Designing a nanobody against a Paraburkholderia immunity protein

The target is a contact-dependent growth inhibition system immunity protein from Paraburkholderia: MNMIYKNLDEFLGAYFHQDWSEDEPTADRIVNKYLSEWPRGDALLALRELEDLLSKNHDETKLRELLDEMGCYYDPSGDAMTCTSWLSNVREKMATRLLE

The starting nanobody, numbered sequentially along its chain like the target, is: QVQLVESGGGLVQTGGSLRLSCAASGRIHHNYDMGWFRQAPGKEREFVSSIRGRDGSIFYANSVKGRFTISRDNAKNTVYLQMNSLKAEDTAVYYCAAFAVVGRDNPGKITHAYWGQGTQVTVSS

Predicted structure:
């Protein structure tokens, strides 16, 4: 197994597990929970990895594969979002919360 | 669908030994820790031992250090707890768990866990 995004994988796998909606009612609130609980330094590593992932301009099929590999059970299409748009929103929230 | 199935519990005399097994099926995220918790009657569930999914580090509660040994067979997706020099206070239901913790601390706050059904260990004098 060749995991380039170890910190992002840890975030998505731990917080978007198969029963994630029992923890919080929305994906946005799951991201808030992660940011409130996780050490800032480790969350910054995940943010850098997410930025790198987005910079690759993967199509939706590849992004879905990567999310599945990282154990993310959230499906953005249920909220009328693409994987790209959802991940971009997650990056923006993380940057806002972590870089100031 | 994750399932954890414990085996190996039973009745044993003080000073005796037991070996617990926990077979996991289904997909468990590779960064999840695996380990053992126990709950005696009227008490809260307490940590016993774990193997960190991230790096394989092994942890023990102080009450079992030197007496219990945790191990893992990756080929069989199975975790074991060898319990030696058993004492009456080790009497409890032992639960296998696969769990995610916040950050890198040990023991850390558990953010999510899969639990087995438990296996009874009874130590009599």
């Amino acid at each position: 197994m060749n995991m380039i995004y170890k910190n992002l994988d840890e975030f998505l796998g731990a917080y978007f597990h198969q029963d994630w909606s029992e923890d919080e009612p929305t994906a946005d609130r799951i991201v808030n929970k992660y940011l409130s609980e996780w050490p800032r330094g480790d969350a910054l590593l995940a943010l850098r990895e997410l930025e790198d992932l987005l910079s690759k301009n993967h199509d939706e099929t590849k992004l879905r594969e990567l999310l599945d590999e990282m154990g993310c059970y959230y499906d953005p299409s249920g909220d009328a979002m693409t994987c790209t748009s959802w991940l971009s929103n997650v990056r923006e929230k993380m940057a806002t919360r972590l870089l100031e | 669908q994750v399932q954890l199935v414990e085996s190996g519990g039973g009745l044993v005399q003080t000073g005796g030994s037991l070996r617990l097994s926990c077979a996991a099926s289904g997909r468990i995220h590779h960064n999840y820790d695996m380990g053992w918790f126990r709950q005696a009657p009227g008490k809260e569930r307490e940590f016993v031992s774990s193997i960190r999914g991230r790096d394989g580090s092994i942890f023990y509660a102080n009450s079992v250090k030197g007496r219990f040994t945790i191990s893992r067979d990756n080929a069989k997706n199975t975790v074991y707890l060898q319990m030696n020099s058993l004492k009456a206070e080790d009497t409890a239901v032992y639960y296998c768990a696969a769990f995610a913790v916040v950050g890198r601390d040990n023991p850390g706050k558990i953010t999510h866990a899969y639990w087995g059904q438990g296996t009874q260990v009874t130590v009599s004098s």

All structures and changes in binding described here are computed predictions, not measurements.

Does p.Gly103Phe raise binding over the starting nanobody, which is the template until a better design replaces it? It doesn't; it lowers predicted binding. Gly103, in the binder's CDR3 loop, only grazes the target's Trp38 and Pro39, and with phenylalanine the complex cannot be modelled with confidence. The loop may need glycine's small size or unusual backbone freedom here.

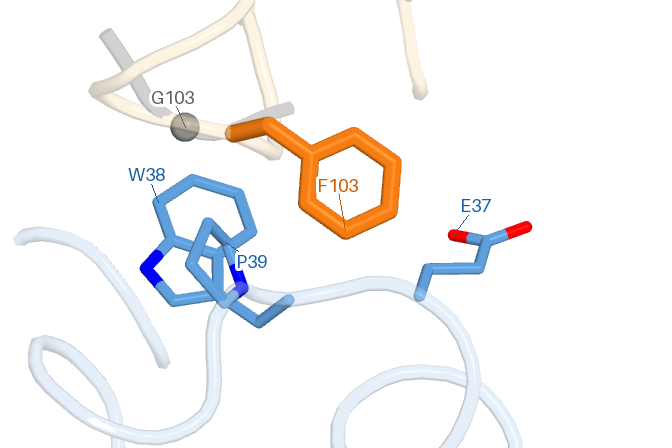
Close-up of p.Gly103Phe, laid onto the earlier design's pose, near target Glu37, Trp38 and Pro39, with the old side chain gray, the new one orange and target residues blue. These views use one predicted model apiece and draw its polar contacts as dashes; some don't hold up in repeat predictions, and the text doesn't count them.

How does p.His30Leu compare with the template in affinity? It is predicted to fall far short. His30, in CDR1, rests against the target's Met1 and hydrogen-bonds to its Asp9. Leucine is neither aromatic nor able to make that bond, which may explain the loss, though no reliable pose emerges to confirm it.

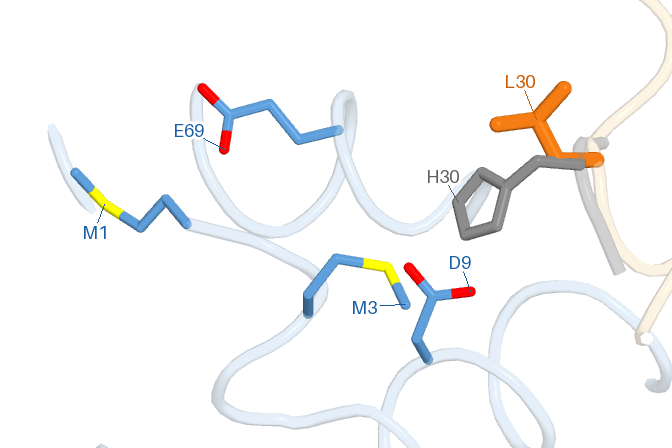
Close-up of p.His30Leu with target Met1, Met3, Asp9 and Glu69.

How would p.Asn31His, p.Val102Pro and p.Arg104Thr together change the interaction? They would be expected to weaken it greatly. In the template, Asn31 of CDR1 hydrogen-bonds to target Asp9, and Val102 of CDR3 lies against target Glu37 and Trp38. Nearby, the binder's Arg104 hydrogen-bonds to target Asn7 and forms salt bridges with Glu10 and Asp42. Threonine cannot replace that long, positive side chain, and proline restricts the backbone, but the new arrangement is uncertain and no single mutation can be blamed.

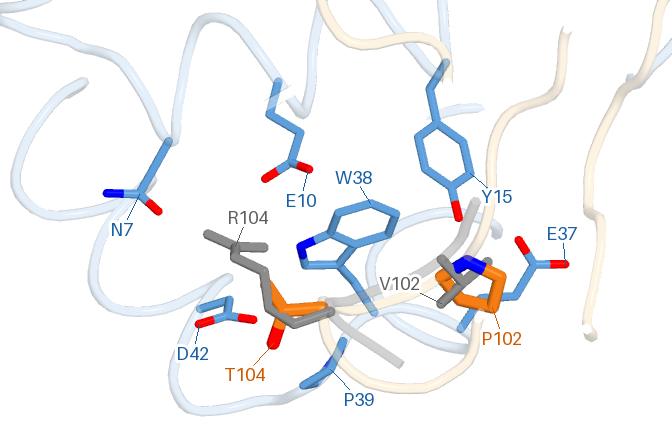
Close-up of p.Val102Pro and p.Arg104Thr with target Asn7, Glu10, Glu37, Trp38 and Asp42.

In terms of binding, is p.Ala100Trp an improvement or a regression? A predicted regression. Ala100 of CDR3 sits against Ala14 in a target helix, and the tryptophan design has no dependable pose. A spot that suits a methyl group may lack room for a double ring.

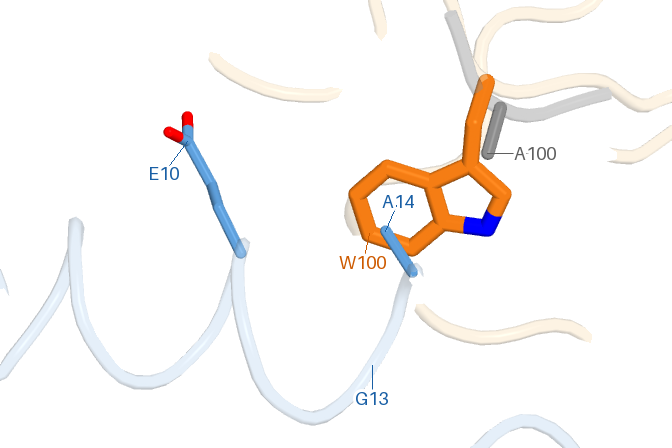
Close-up of p.Ala100Trp with target Glu10, Gly13 and Ala14.

Does p.Tyr32Phe compromise recognition of the target? No, predicted recognition improves, and this design becomes the template. Tyr32 of CDR1 only brushes target Gly13, Ala14 and His17, whereas phenylalanine settles against His17. In CDR3, the binder's Thr111 gains a hydrogen bond to target Lys33, and its His112 now touches and hydrogen-bonds to target Asp23. Removing the hydroxyl may let the ring, and the neighbouring loop with it, fit more closely.

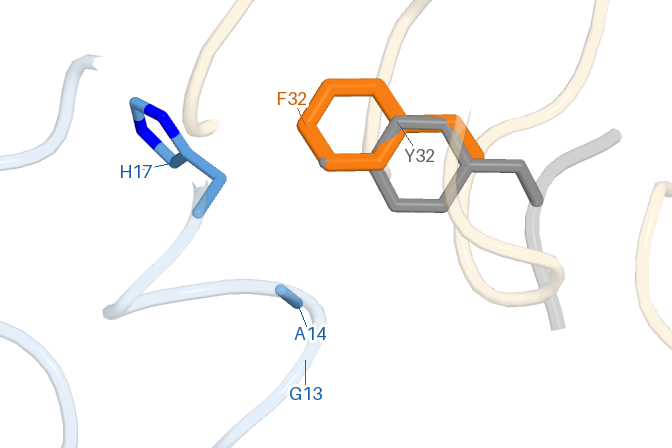
Close-up of p.Tyr32Phe with target Gly13, Ala14 and His17.

Should we worry that p.His30Tyr might wreck binding? No, it is predicted to enhance it, and it joins Phe32 in the template. Like histidine, tyrosine lies against target Met1 and Asp9 and hydrogen-bonds to Asp9, but it also bonds to the backbone of target Glu69. In exchange, the binder's His29 loses its contacts with target Met70, and its Asn31 loses a bond to the Asp9 backbone. Set beside leucine, this suggests that the site favors a ring that can donate a hydrogen bond.

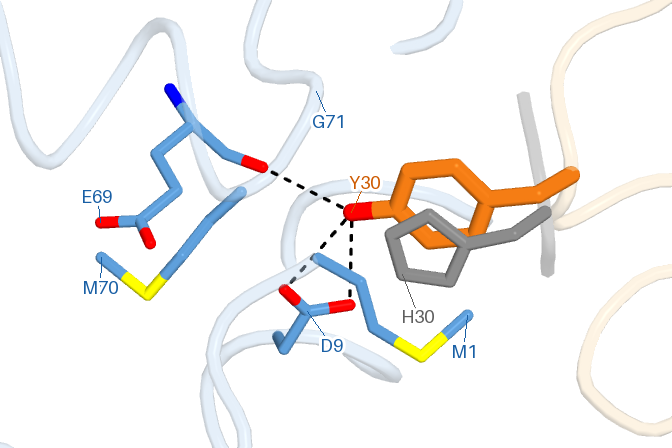
Close-up of p.His30Tyr with target Met1, Asp9, Glu69, Met70 and Gly71.

Do p.Val102Trp, p.Arg104Gln and p.Thr111Leu, all in CDR3, raise binding? They don't; predicted binding drops sharply. Tryptophan keeps valine's contacts and adds target Pro39. Glutamine, however, finds no lasting partner where arginine held target Asn7, Glu10 and Asp42. Leucine still meets target Tyr15 but cannot make threonine's hydrogen bonds to Lys33 and Glu37. The lost polar contacts probably outweigh the added packing, here and near the binder's N-terminus and CDR1, though the three effects cannot be separated.

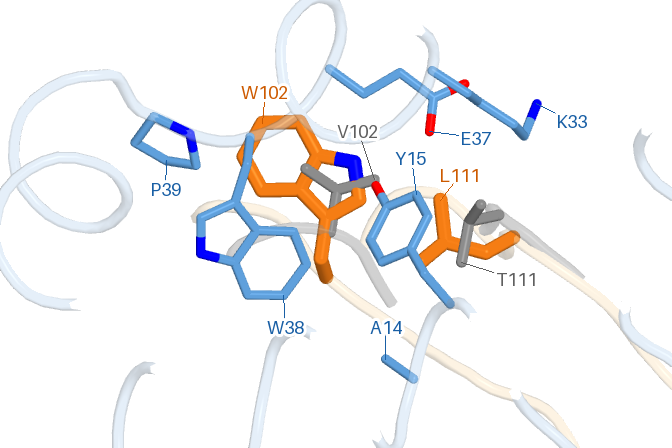
Close-up of p.Thr111Leu and p.Val102Trp with target Tyr15, Lys33, Glu37, Trp38 and Pro39.

How does the affinity of p.Phe32Ile compare with the template's? It is predicted to fall well below it. Phenylalanine lies against target His17, while isoleucine leaves the docking uncertain. Both are hydrophobic, so the flat shape of the ring is probably what a branched side chain fails to supply.

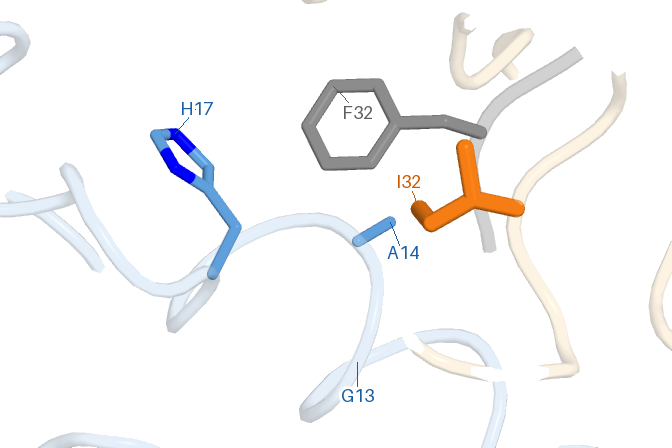
Close-up of p.Phe32Ile with target Gly13, Ala14 and His17.

What would p.Tyr114Leu do to the interaction? It would weaken it greatly, by prediction. Tyr114, at the end of CDR3, leans on Asp19 in a target loop and hydrogen-bonds to it. Leucine keeps no consistent contact, perhaps because it is too short. Since ring and hydroxyl go together, this design cannot tell us which matters.

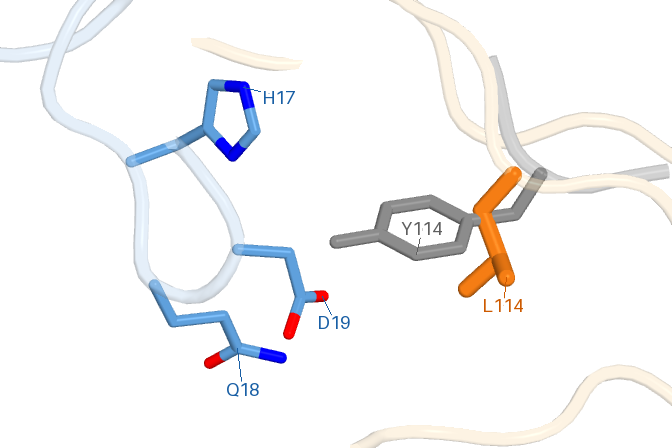
Close-up of p.Tyr114Leu with target His17, Gln18 and Asp19.

Is p.Thr111Ser a step forward or back for binding? A large step back in the prediction. Threonine nestles against target Tyr15 and hydrogen-bonds to Lys33 and Glu37. Serine retains the hydroxyl yet only skims these residues and Asp23. Threonine's methyl group probably both supplies packing and holds the hydroxyl in position.

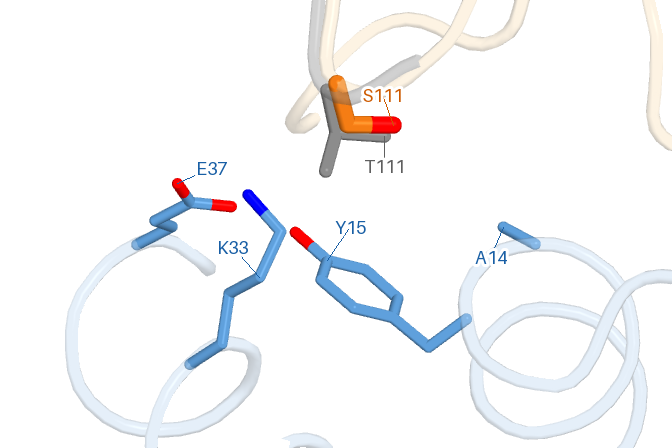
Close-up of p.Thr111Ser with target Ala14, Tyr15, Lys33 and Glu37.

Do p.Ala100Phe, p.Lys109Arg and p.Tyr114Asn compromise recognition? Yes, predicted recognition suffers badly. Phe100 rests on target Ala14 and His17, where alanine now only grazes Ala14. Arg109, also in CDR3, trades lysine's salt bridge with target Glu37 for packing and a bond to that residue's backbone. Asn114 hardly reaches target Asp19, which tyrosine held. In CDR1, His29 gains contact with target Tyr73 and Tyr30 stops packing against target Asp9. The lost salt bridge and the lost ring at 114 are plausible causes, but neither is isolated here.

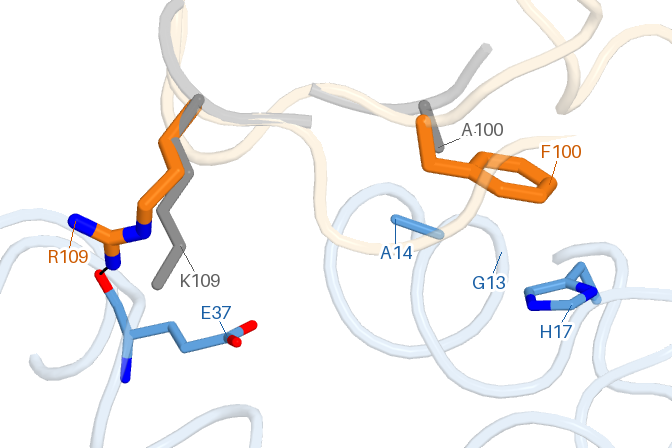
Close-up of p.Ala100Phe and p.Lys109Arg with target Gly13, Ala14, His17 and Glu37.

Is there reason to fear that p.Phe32Gln might spoil binding? Yes, binding is predicted to worsen greatly. Glutamine gives up the ring's contact with target His17 and finds no stable replacement. The binder's His112 also stops packing against target Asp23, although its Arg27 gains a backbone hydrogen bond to target Gln18. A flexible polar side chain seems no better a substitute for the ring than isoleucine.

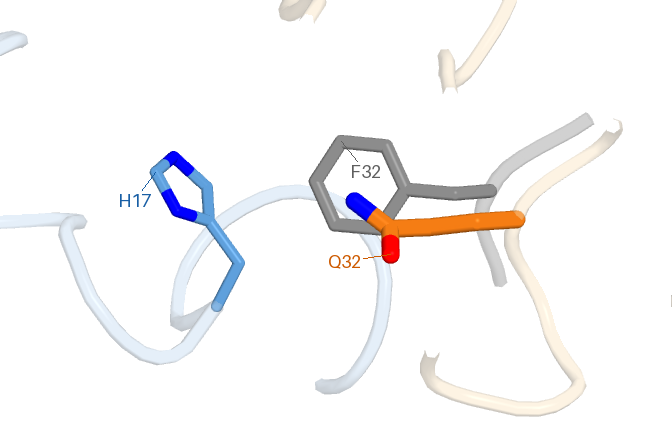
Close-up of p.Phe32Gln with target His17.

Does p.Gly103Glu increase binding? It doesn't; the predicted decrease is large. Where glycine skims target Trp38 and Pro39, glutamate skims only Pro39, and target Glu37 loses both its contact with the binder's Val102 and its salt bridge with Lys109. Repulsion from this acidic surface may contribute, but neutral phenylalanine also fares worse, so the loop may depend on glycine itself.

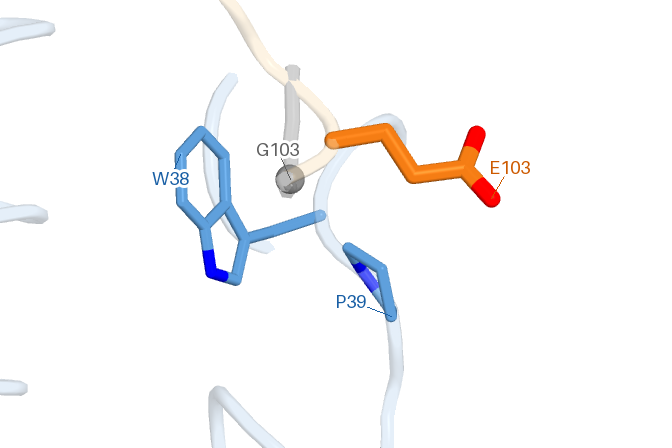
Close-up of p.Gly103Glu with target Trp38 and Pro39.

How does a design with p.Tyr30Trp, p.Asn31Ser and p.Tyr114Phe compare with the template in affinity? It is predicted to outperform it by a wide margin, and all three mutations are carried forward. Tryptophan gives up the bond to the target's Glu69 backbone but keeps the one to Asp9, and spreads across target Met1, Lys6, Asp9 and Glu10. Ser31 touches target Glu10, where asparagine touched Gly13. Phe114 cannot hydrogen-bond to target Asp19 but rests against both it and His17.

Elsewhere, the binder's Val2 and Arg27 engage target Gln18, and Arg27 bonds to the backbone of target Asp68. Its His29 loses contact with target Gly71, and Arg54 of CDR2 loses a salt bridge with target Asp9. Broader aromatic packing is a reasonable explanation for the gain, though the credit belongs to the set.

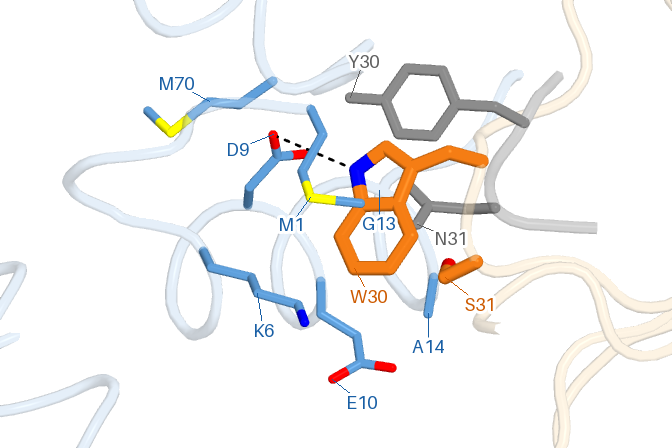
Close-up of p.Tyr30Trp and p.Asn31Ser with target Met1, Lys6, Asp9, Glu10 and Gly13.

How would p.Phe114Lys change the interaction? It would be expected to weaken it severely. Lysine forms salt bridges with target Asp19 and Glu22, but the ring's packing against His17 and Asp19 disappears, as do hydrogen bonds from the binder's Arg27 to target Gln18, Asp68 and Glu69. Salt bridges often repay little because charged groups must shed water to form them. Taken with leucine, this suggests that position 114 needs a ring.

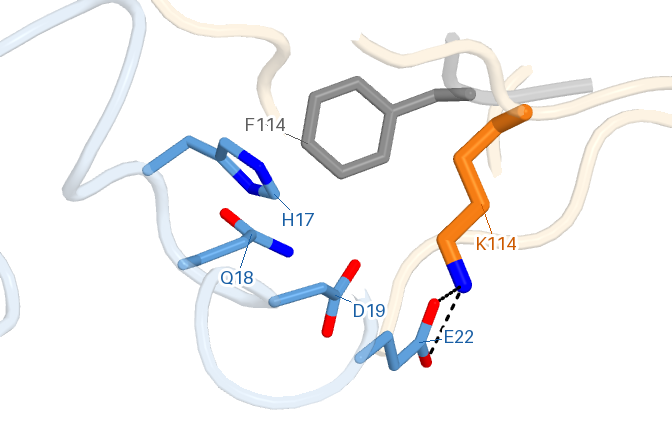
Close-up of p.Phe114Lys with target His17, Gln18, Asp19 and Glu22.

Is the combination of p.Phe32Thr, p.Val102Gly and p.Thr111Pro an improvement or a regression? A large predicted regression. It removes the ring lying on target Ala14 and His17, the valine against target Glu37 and Trp38, and the threonine that meets target Tyr15, Lys33 and Glu37. No trustworthy pose results, so the loss cannot be divided among them.

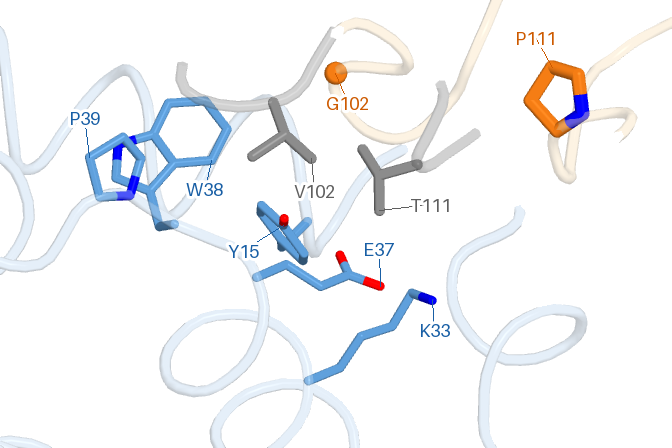
Close-up of p.Val102Gly and p.Thr111Pro with target Tyr15, Lys33, Glu37, Trp38 and Pro39.

The best design overall carries p.His30Trp, p.Asn31Ser, p.Tyr32Phe and p.Tyr114Phe relative to the start. It has a confidently modelled interface and is predicted to bind far better than the starting nanobody: QVQLVESGGGLVQTGGSLRLSCAASGRIHWSFDMGWFRQAPGKEREFVSSIRGRDGSIFYANSVKGRFTISRDNAKNTVYLQMNSLKAEDTAVYYCAAFAVVGRDNPGKITHAFWGQGTQVTVSS

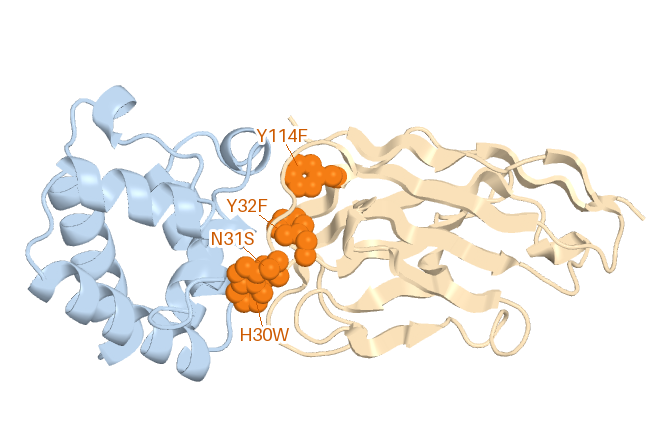
The whole final complex, with the target pale blue, the binder pale orange and the side chains that differ from the start as orange spheres.

The predictions favor aromatic rings at three binder positions. Position 30 suits one that also donates a hydrogen bond to target Asp9, with tryptophan in the best design, beside Ser31. Position 32 suits phenylalanine against target Ala14 and His17, and position 114 a ring against target His17 and Asp19, apparently with no need for a hydroxyl.

Around these rings, the favored design answers the target's acidic residues with positive charges: Arg54 pairs with target Glu10, Arg104 with Glu10 and Asp42, and Lys109 with Glu37. It also keeps Val102 against target Glu37 and Trp38, and hydrogen bonds from Arg27, His29 and His112, although none of these charged or supporting residues is tested alone. Position 111 favors threonine, which both packs against target Tyr15 and bonds to Lys33 and Glu37.

The predictions argue against non-aromatic side chains at binder positions 30, 32 and 114, even one that adds salt bridges, and against bulk at 100, replacing Gly103, or trimming Thr111 to serine.